# A nanobody interface with arsenate reductase

## The starting interface

The starting design was a nanobody whose CDR3 lay along a strand of its target, arsenate reductase (glutaredoxin) from Bacteriovoracales. All structures and binding changes here were computed, by a model that scored predicted interfaces, and none was measured.

Target sequence: MKKAILIHNPRCSKSRGAKEILEEQGIEFDTIDYLKDGLKEKLLSHLPSLLGLTYKEMVREKEDVYKELGLSNKNPSDKEWIQILMKHPILIERPIFIYGERAVVARPSELVTSIL

Starting nanobody: EVQLVESGGGLVRAGGSLRLSCAASLRTFTLSKYLMGWFRQDPGKEREFVAAINWENGRTSYPDSVKGRFTISKDNARNAVYLQMNNLKPEDTAVYYCAVTRINRGFDDKIAYWGQGTQVTVSS

Computed backbone of the complex, before any changes:
């Protein structure tokens, strides 16, 4: 079976919509409430390759913590990014759907079907 | 940088059809790692997703509101996408915007490139 994970914020309409679409499609998947439970280092280390994005490209620049850390003027290493995102998971753009070796930021929610 | 030019909007009676076109002007890269798509917006409302196509593998995405009536397609030679809109309803009246973004990043107002929009009006 292919691994399927939704990195989910239940307070985000795009994230709720993505979950609904996956359920309607009969896709079996695990849900991570990343703001409540955090993101594990191993998952964070794989996200760039799954998405084909840099860490900076998958974060929300509008967050207060992004500005407080001065991230627009920095070039953190991969290890530094993982630590930042474990401490400040709000920075991650959501939702992220992972399906096997592929992932997508599902904005809009319908994009979850683009990698099935 | 990317410039997007929409065309094909207009006035049509309910039940009719229109075909929108969007040409991408690319200076330094190709669309191979990008999504192209269409959104629509009424004044005072949020943009609504209409269709997307993954340039690499041709997969398409649609919301339920247009599924079965609208078809997105691409033309690699022209770096263009088309939106065939059939069985149009008054509810489809909106300004339609073309957009392009990286395949896995999704559409975000600051990350995606957006066209200027083309008006579609469906009369009852």
């Amino acid at each position: 079976m292919k691994k399927a994970i939704l990195i989910h914020n239940p307070r985000c309409s795009k994230s709720r919509g993505a979950k609904e679409i996956l359920e309607e499609q009969g896709i079996e998947f695990d849900t991570i409430d990343y703001l409540k439970d955090g993101l594990k280092e191993k998952l964070l280390s794989h996200l760039p390759s799954l998405l084909g994005l840099t860490y900076k490209e998958m974060v929300r620049e509008k967050e207060d913590v992004y500005k407080e850390l001065g991230l627009s003027n920095k070039n953190p290493s991969d290890k530094e990014w993982i630590q930042i995102l474990m401490k400040h998971p709000i920075l991650i753009e959501r939702p992220i759907f992972i399906y096997g070796e592929r992932a997508v930021v599902a904005r809009p929610s319908e994009l979850v079907t683009s990698i099935l | 940088e990317v410039q997007l030019v929409e065309s094909g909007g207009g006035l049509v009676r309910a039940g009719g059809s229109l075909r929108l076109s969007c040409a991408a002007s690319l200076r330094t890269f190709t669309l191979s790692k990008y999504l192209m798509g269409w959104f629509r917006q009424d004044p005072g409302k949020e943009r609504e997703f209409v269709a997307a196509i993954n340039w690499e593998n041709g997969r398409t995405s649609y919301p339920d509101s247009v599924k079965g009536r609208f078809t997105i397609s691409k033309d690699n030679a022209r770096n263009a996408v088309y939106l065939q809109m059939n069985n149009l309803k008054p509810e489809d009246t909106a300004v339609y915007y073309c957009a392009v973004t990286r395949i896995n990043r999704g559409f975000d107002d600051k990350i995606a490139y957006w066209g200027q929009g083309t008006q579609v009006t469906v009369s009852s």

Numbering runs sequentially along each chain, without an antibody scheme; residues are the nanobody's unless marked as the target's.

In CDR3, Asn104 and Phe107 formed backbone hydrogen bonds with target Val105 and Arg107, while Arg102 made a salt bridge to target Glu57. Leu35 (CDR1), Phe49 (framework), Arg59 and Ser61 (CDR2) met the target helix around Leu111. Asp108 and Lys110 sat near like charges, target Glu93 and Lys62.

Each mutant was built on, and compared with, the best design so far, called the parent.

## CDR3 and the target strand

The mutant p.Arg59Ile + p.Ile103Val had much higher predicted affinity and became the parent. Isoleucine rested on target Ser114 as arginine had, perhaps more cheaply without a long, charged chain. Position 103 remained peripheral, while Asn104 gained contact with target Val104 and Ser61 lost its contacts. Neither swap could be credited alone.

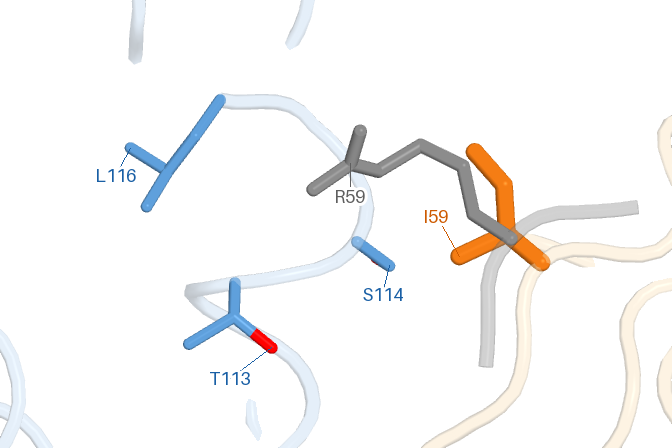
The swap p.Arg59Ile beside target Thr113, Ser114 and Leu116, with the old side chain gray, the new one orange and target residues blue. In every panel, a dashed line is a polar contact in that particular model; the text goes by what most predictions agree on, which may be fewer bonds.

Next, p.Gly106Ser + p.Phe107Met was predicted to be strongly deleterious, and no reliable pose emerged. Gly106 had skimmed target Val105, Arg107 and Leu111, so a side chain there may have crowded the backbone pairing next door.

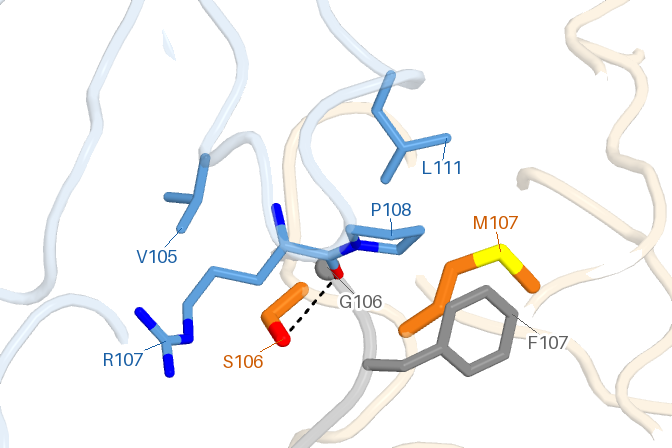
The swaps p.Gly106Ser + p.Phe107Met with target Val105, Arg107, Pro108 and Leu111.

The combination p.Leu35Phe + p.Asn104Gly + p.Ile111Gly was superior by the score and was carried forward. The larger Phe35 reached beyond target Leu111 to Val104 and Ser114. Gly104 gave up asparagine's other contacts but kept the backbone bond to target Val105, and Asn54 and Asn57 in CDR2 now bonded to the target Ser114 backbone. Position 111 made no lasting contact in either form.

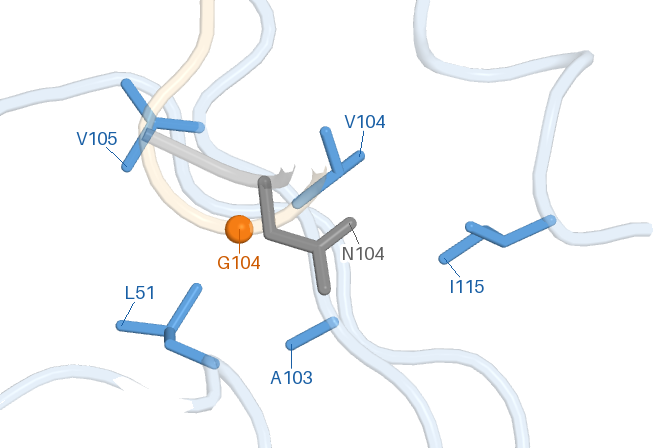
The swap p.Asn104Gly among target Leu51, Ala103, Val104, Val105 and Ile115.

Predicted affinity was far lower for p.Ala52Val + p.Gly106Leu + p.Lys110Arg. Val52 pressed against target Leu111, Leu106 met target Val105, and Arg110 kept lysine's salt bridge to target Glu61 while reaching Glu57. However, the backbone bonds of Gly104 and Phe107 disappeared, along with Arg102's salt bridge. Leucine plausibly wedged the strands apart.

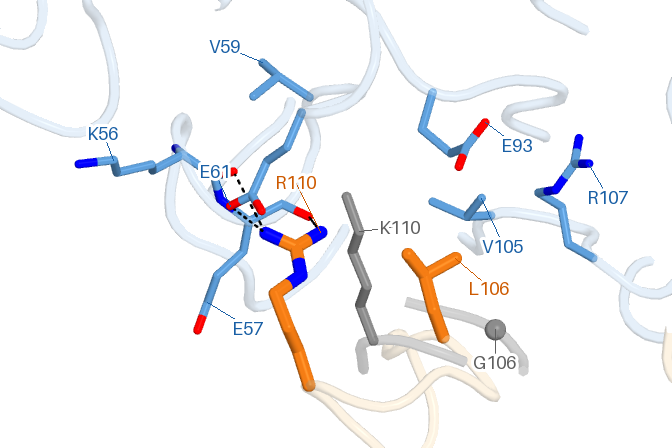
The swaps p.Gly106Leu + p.Lys110Arg near target Glu57, Glu61, Val105 and Arg107.

## The flanking loops and charged rim

The mutant p.Glu56Gly + p.Phe107Met + p.Lys110Tyr was expected to hurt binding. Met107 kept the backbone bond and target Leu111 but lost Pro108, which the ring had covered. Salt bridges from Glu56 to target Arg102 and from Lys110 to target Glu61 vanished, although Asp108 gained one with target Arg107.

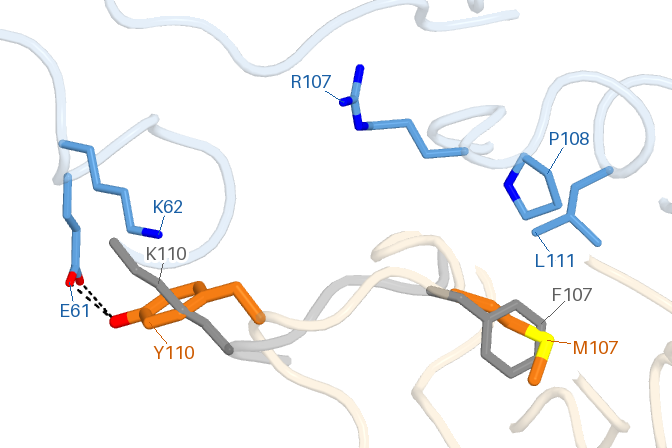
The swaps p.Phe107Met + p.Lys110Tyr with target Glu61, Lys62, Arg107, Pro108 and Leu111.

Restoring three starting residues, p.Phe35Leu + p.Ile59Arg + p.Gly104Asn, was far inferior by the score. Leu35 reached only target Leu111, and Arg59 brought its positive charge near target Arg102. Asn104 regained contact with target Leu51 and Ala103, but Asn54 and Asn57 both let go of target Ser114.

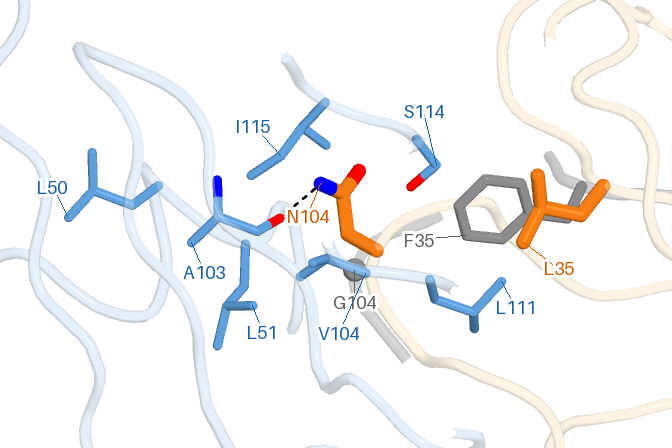
The swaps p.Phe35Leu + p.Gly104Asn near target Leu51, Ala103, Val104, Leu111 and Ser114.

The pair p.Glu56Gly + p.Ala112Ile was predicted to be beneficial and became the parent. The contacts did not explain this: the salt bridge to target Arg102 was lost, and position 112, in CDR3, had no steady partner before or after. That bridge appeared dispensable, suggesting that the earlier mutant carrying Gly56 had suffered at 107 or 110.

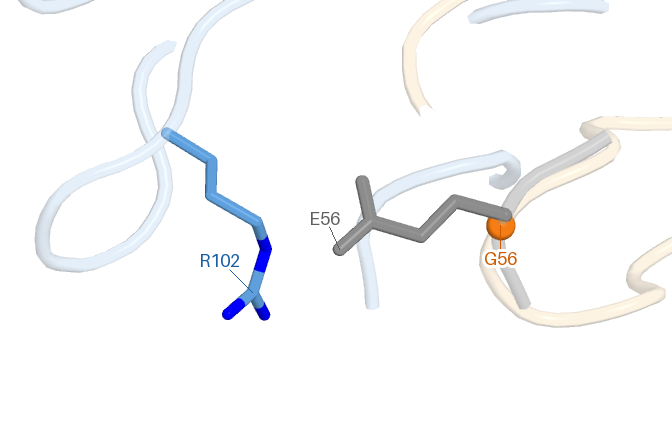
The swap p.Glu56Gly beside target Arg102.

With p.Ala52Val + p.Ile59Met, predicted affinity was lower. Valine again leaned on target Leu111, which alanine only grazed, and methionine took over isoleucine's contact with target Ser114. Ser61 gained a hydrogen bond to target Thr113, so the contacts gave no clear cause.

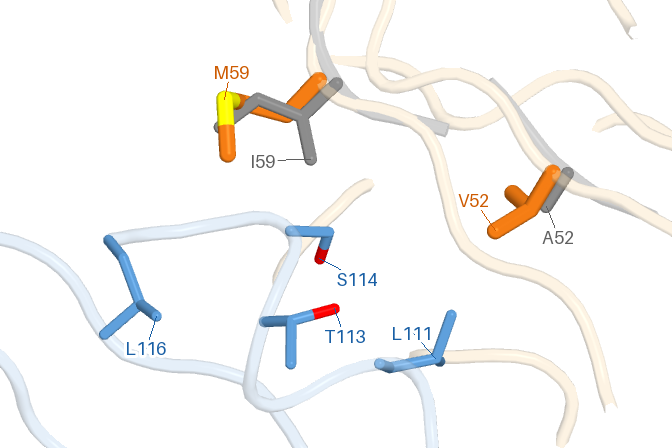
The swaps p.Ala52Val + p.Ile59Met with target Leu111, Thr113, Ser114 and Leu116.

The mutant p.Gly106Leu + p.Asp109Gln was expected to hurt badly and could not be placed with confidence. Neutral glutamine could not replace Asp109's salt bridge to target Lys62, and position 106 again carried a side chain where space seemed scarce.

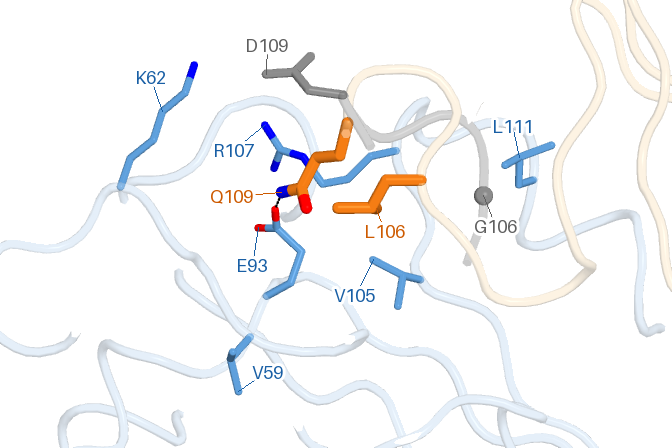
The swaps p.Gly106Leu + p.Asp109Gln near target Lys62, Glu93, Val105, Arg107 and Leu111.

For p.Arg102Ser + p.Val103Tyr + p.Asp109Glu, predicted affinity was much lower. Serine lost arginine's links to target Gly52 and Glu57, whereas Glu109 preserved the bridge to target Lys62. Tyr103 settled on target Val104 and took over Gly104's backbone bond to target Val105, suggesting that the loop had slipped. Lys110 also lost target Glu61.

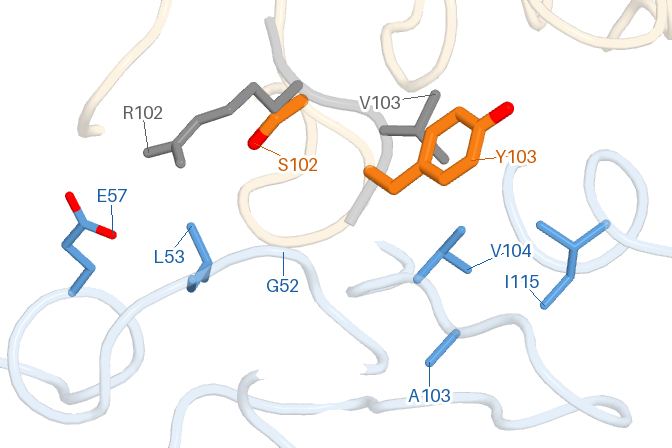
The swaps p.Arg102Ser + p.Val103Tyr near target Gly52, Leu53, Glu57 and Val104.

## Around target Ser114 and Val105

The pair p.Phe35Met + p.Asn54Gln was predicted to be highly deleterious. Methionine, like leucine, reached only target Leu111, suggesting that the broad ring was needed to span Val104 and Ser114 too. Gln54 retained the hydrogen bond to target Ser114, but Asn57 lost its own.

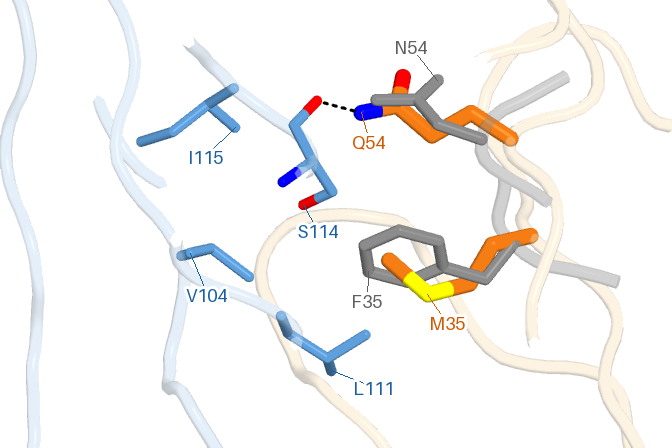
The swaps p.Phe35Met + p.Asn54Gln with target Val104, Leu111, Ser114 and Ile115.

By the score, p.Val103Pro + p.Gly104Tyr was markedly inferior. Tyr104 kept the backbone bond and added contacts with target Leu51, Ala103, Val104 and Ile115, while Pro103 brushed target Leu51 to Leu53. Arg105's salt bridge moved from target Glu57 to Glu93. Bulk or proline's rigidity may have strained the loop despite the extra contacts.

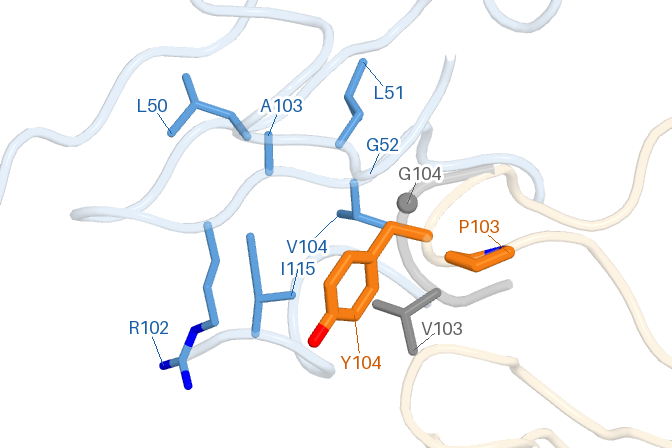
The swaps p.Val103Pro + p.Gly104Tyr near target Leu51, Gly52, Ala103, Val104 and Ile115.

The mutant p.Gly104Met + p.Arg105Tyr had far lower predicted affinity and no dependable pose. It added bulk at the strand pairing and removed the positive charge with which Arg105, lying against target Leu53, had engaged Glu57.

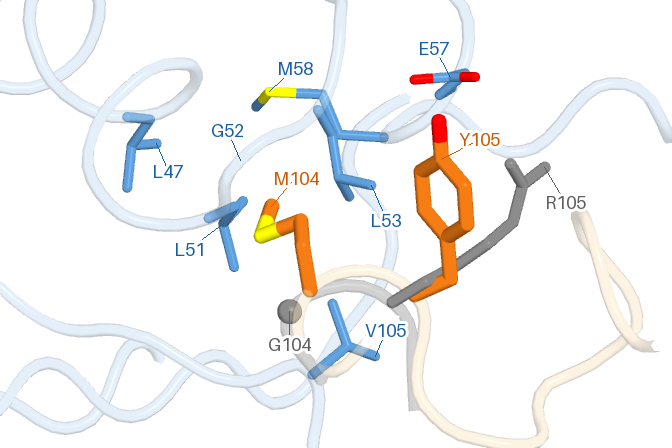
The swaps p.Gly104Met + p.Arg105Tyr, laid onto the parent's pose, near target Leu51, Leu53, Glu57 and Val105.

Likewise, p.Asn54Thr + p.Gly104Arg was expected to hurt greatly and left the pose uncertain. Threonine was perhaps too short for Asn54's bond to target Ser114, and arginine would have brought a charge to a largely nonpolar patch.

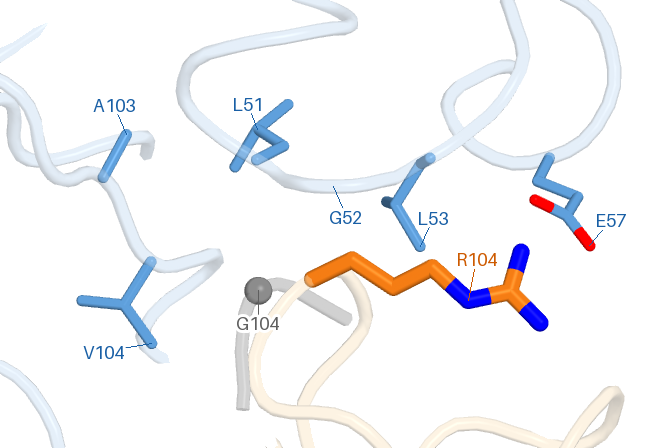
The swap p.Gly104Arg, laid onto the parent's pose, near target Leu51, Leu53, Glu57, Ala103 and Val104.

The CDR2 mutant p.Asn54Thr + p.Ser61Met was inferior by the score. Met61 extended serine's contact from target Glu110 to Leu111 and Ser114, but neither Thr54 nor Asn57 hydrogen-bonded to target Ser114. Added packing apparently did not repay those bonds. Since Thr54 allowed a pose here, Arg104 was the likelier cause of the preceding uncertainty.

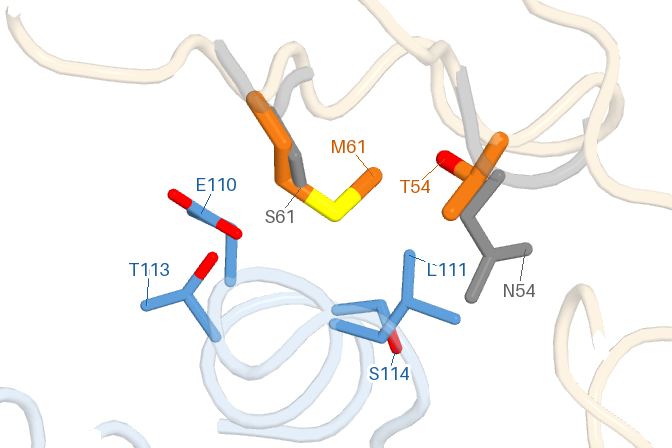
The swaps p.Asn54Thr + p.Ser61Met with target Glu110, Leu111, Thr113 and Ser114.

Predicted affinity was sharply lower for p.Ala52Pro + p.Gly104Asn, which had no convincing pose. Earlier designs with Asn104 had paired with target Val105, so proline may have contributed by distorting CDR2 near target Leu111.

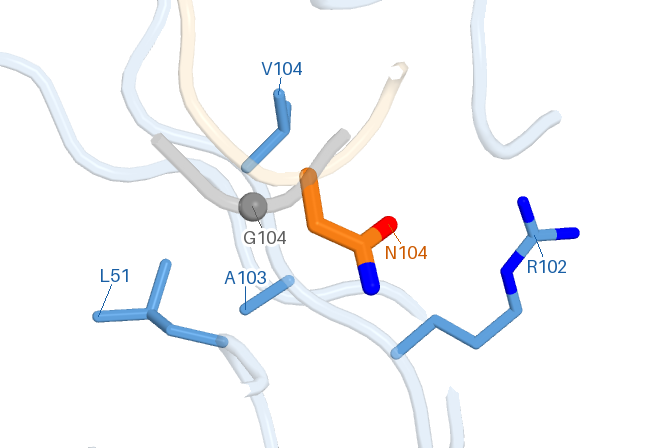
The swap p.Gly104Asn beside target Leu51, Arg102, Ala103 and Val104.

## CDR3 beside the target loops

The pair p.Arg105Lys + p.Asp108Thr was expected to help and was kept as the parent. Lys105 still lay against target Leu53, exchanging the salt bridge to Glu57 for a hydrogen bond to its backbone. Neutral Thr108 nestled against target Glu93 and Arg107, plausibly relieving the repulsion between aspartate and Glu93.

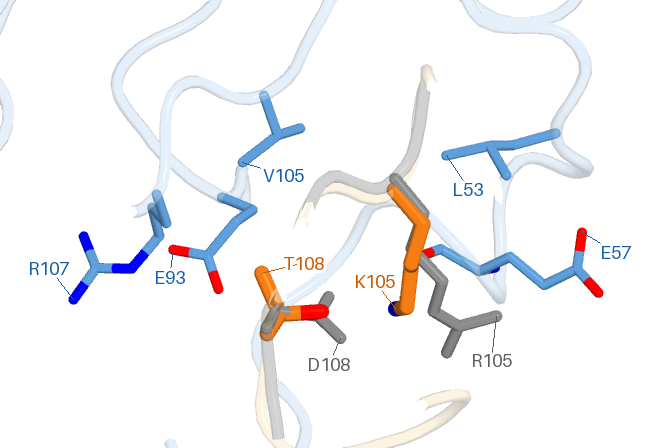
The swaps p.Arg105Lys + p.Asp108Thr with target Leu53, Glu57, Glu93, Val105 and Arg107.

The mutant p.Ser61Thr + p.Phe107Leu was predicted to be severely deleterious. Leu107 kept phenylalanine's partners, while Thr61 touched target Leu111 but lost serine's hydrogen bond to the target Glu110 backbone. Phe49 parted from target Glu110, Thr108 from Glu93 and Asp109 from Lys62, suggesting a wider shift in seating.

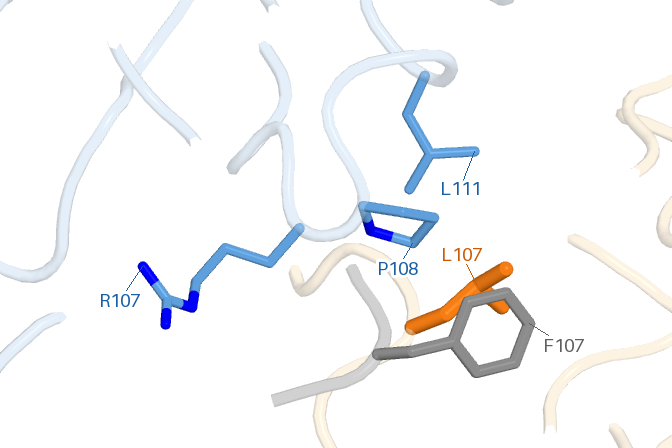
The swap p.Phe107Leu with target Arg107, Pro108 and Leu111.

## What the target wants from a binder

The best design carried Phe35, Gly56, Ile59, Val103, Gly104, Lys105, Thr108, Gly111 and Ile112. Its interface was confidently modelled, and its predicted affinity was far higher than the start's.

Final nanobody: EVQLVESGGGLVRAGGSLRLSCAASLRTFTLSKYFMGWFRQDPGKEREFVAAINWGNGITSYPDSVKGRFTISKDNARNAVYLQMNNLKPEDTAVYYCAVTRVGKGFTDKGIYWGQGTQVTVSS

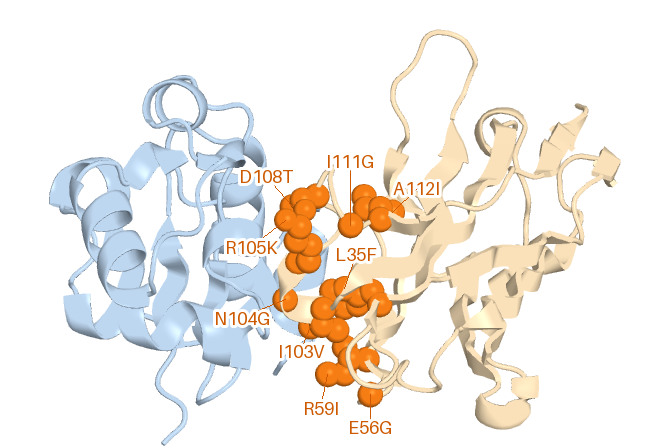
The final complex, with the target pale blue, the nanobody pale orange and side chains that differ from the start as orange spheres.

No mutant carried just one swap, so preferences at single positions remain inferences. The predictions favored CDR3 backbone pairing with target Val105 and Arg107, with glycine at 104 and 106. They favored phenylalanine at 35 and 107 around target Leu111, with Phe49 on target Pro108 and Glu110. In CDR2, they favored Asn54 and Asn57 bonding to the target Ser114 backbone, isoleucine at 59, and small Ala52 and Ser61.

At the rim, the preferred design matched Arg102 to target Glu57, Asp109 to target Lys62 and Lys110 to target Glu61, with Lys105 on target Leu53 and neutral Thr108 beside target Glu93. The predictions argued against side chains at 104 or 106, loss of either ring at 35 or 107, like charges facing each other, and extra packing bought at the expense of hydrogen bonds to the target backbone.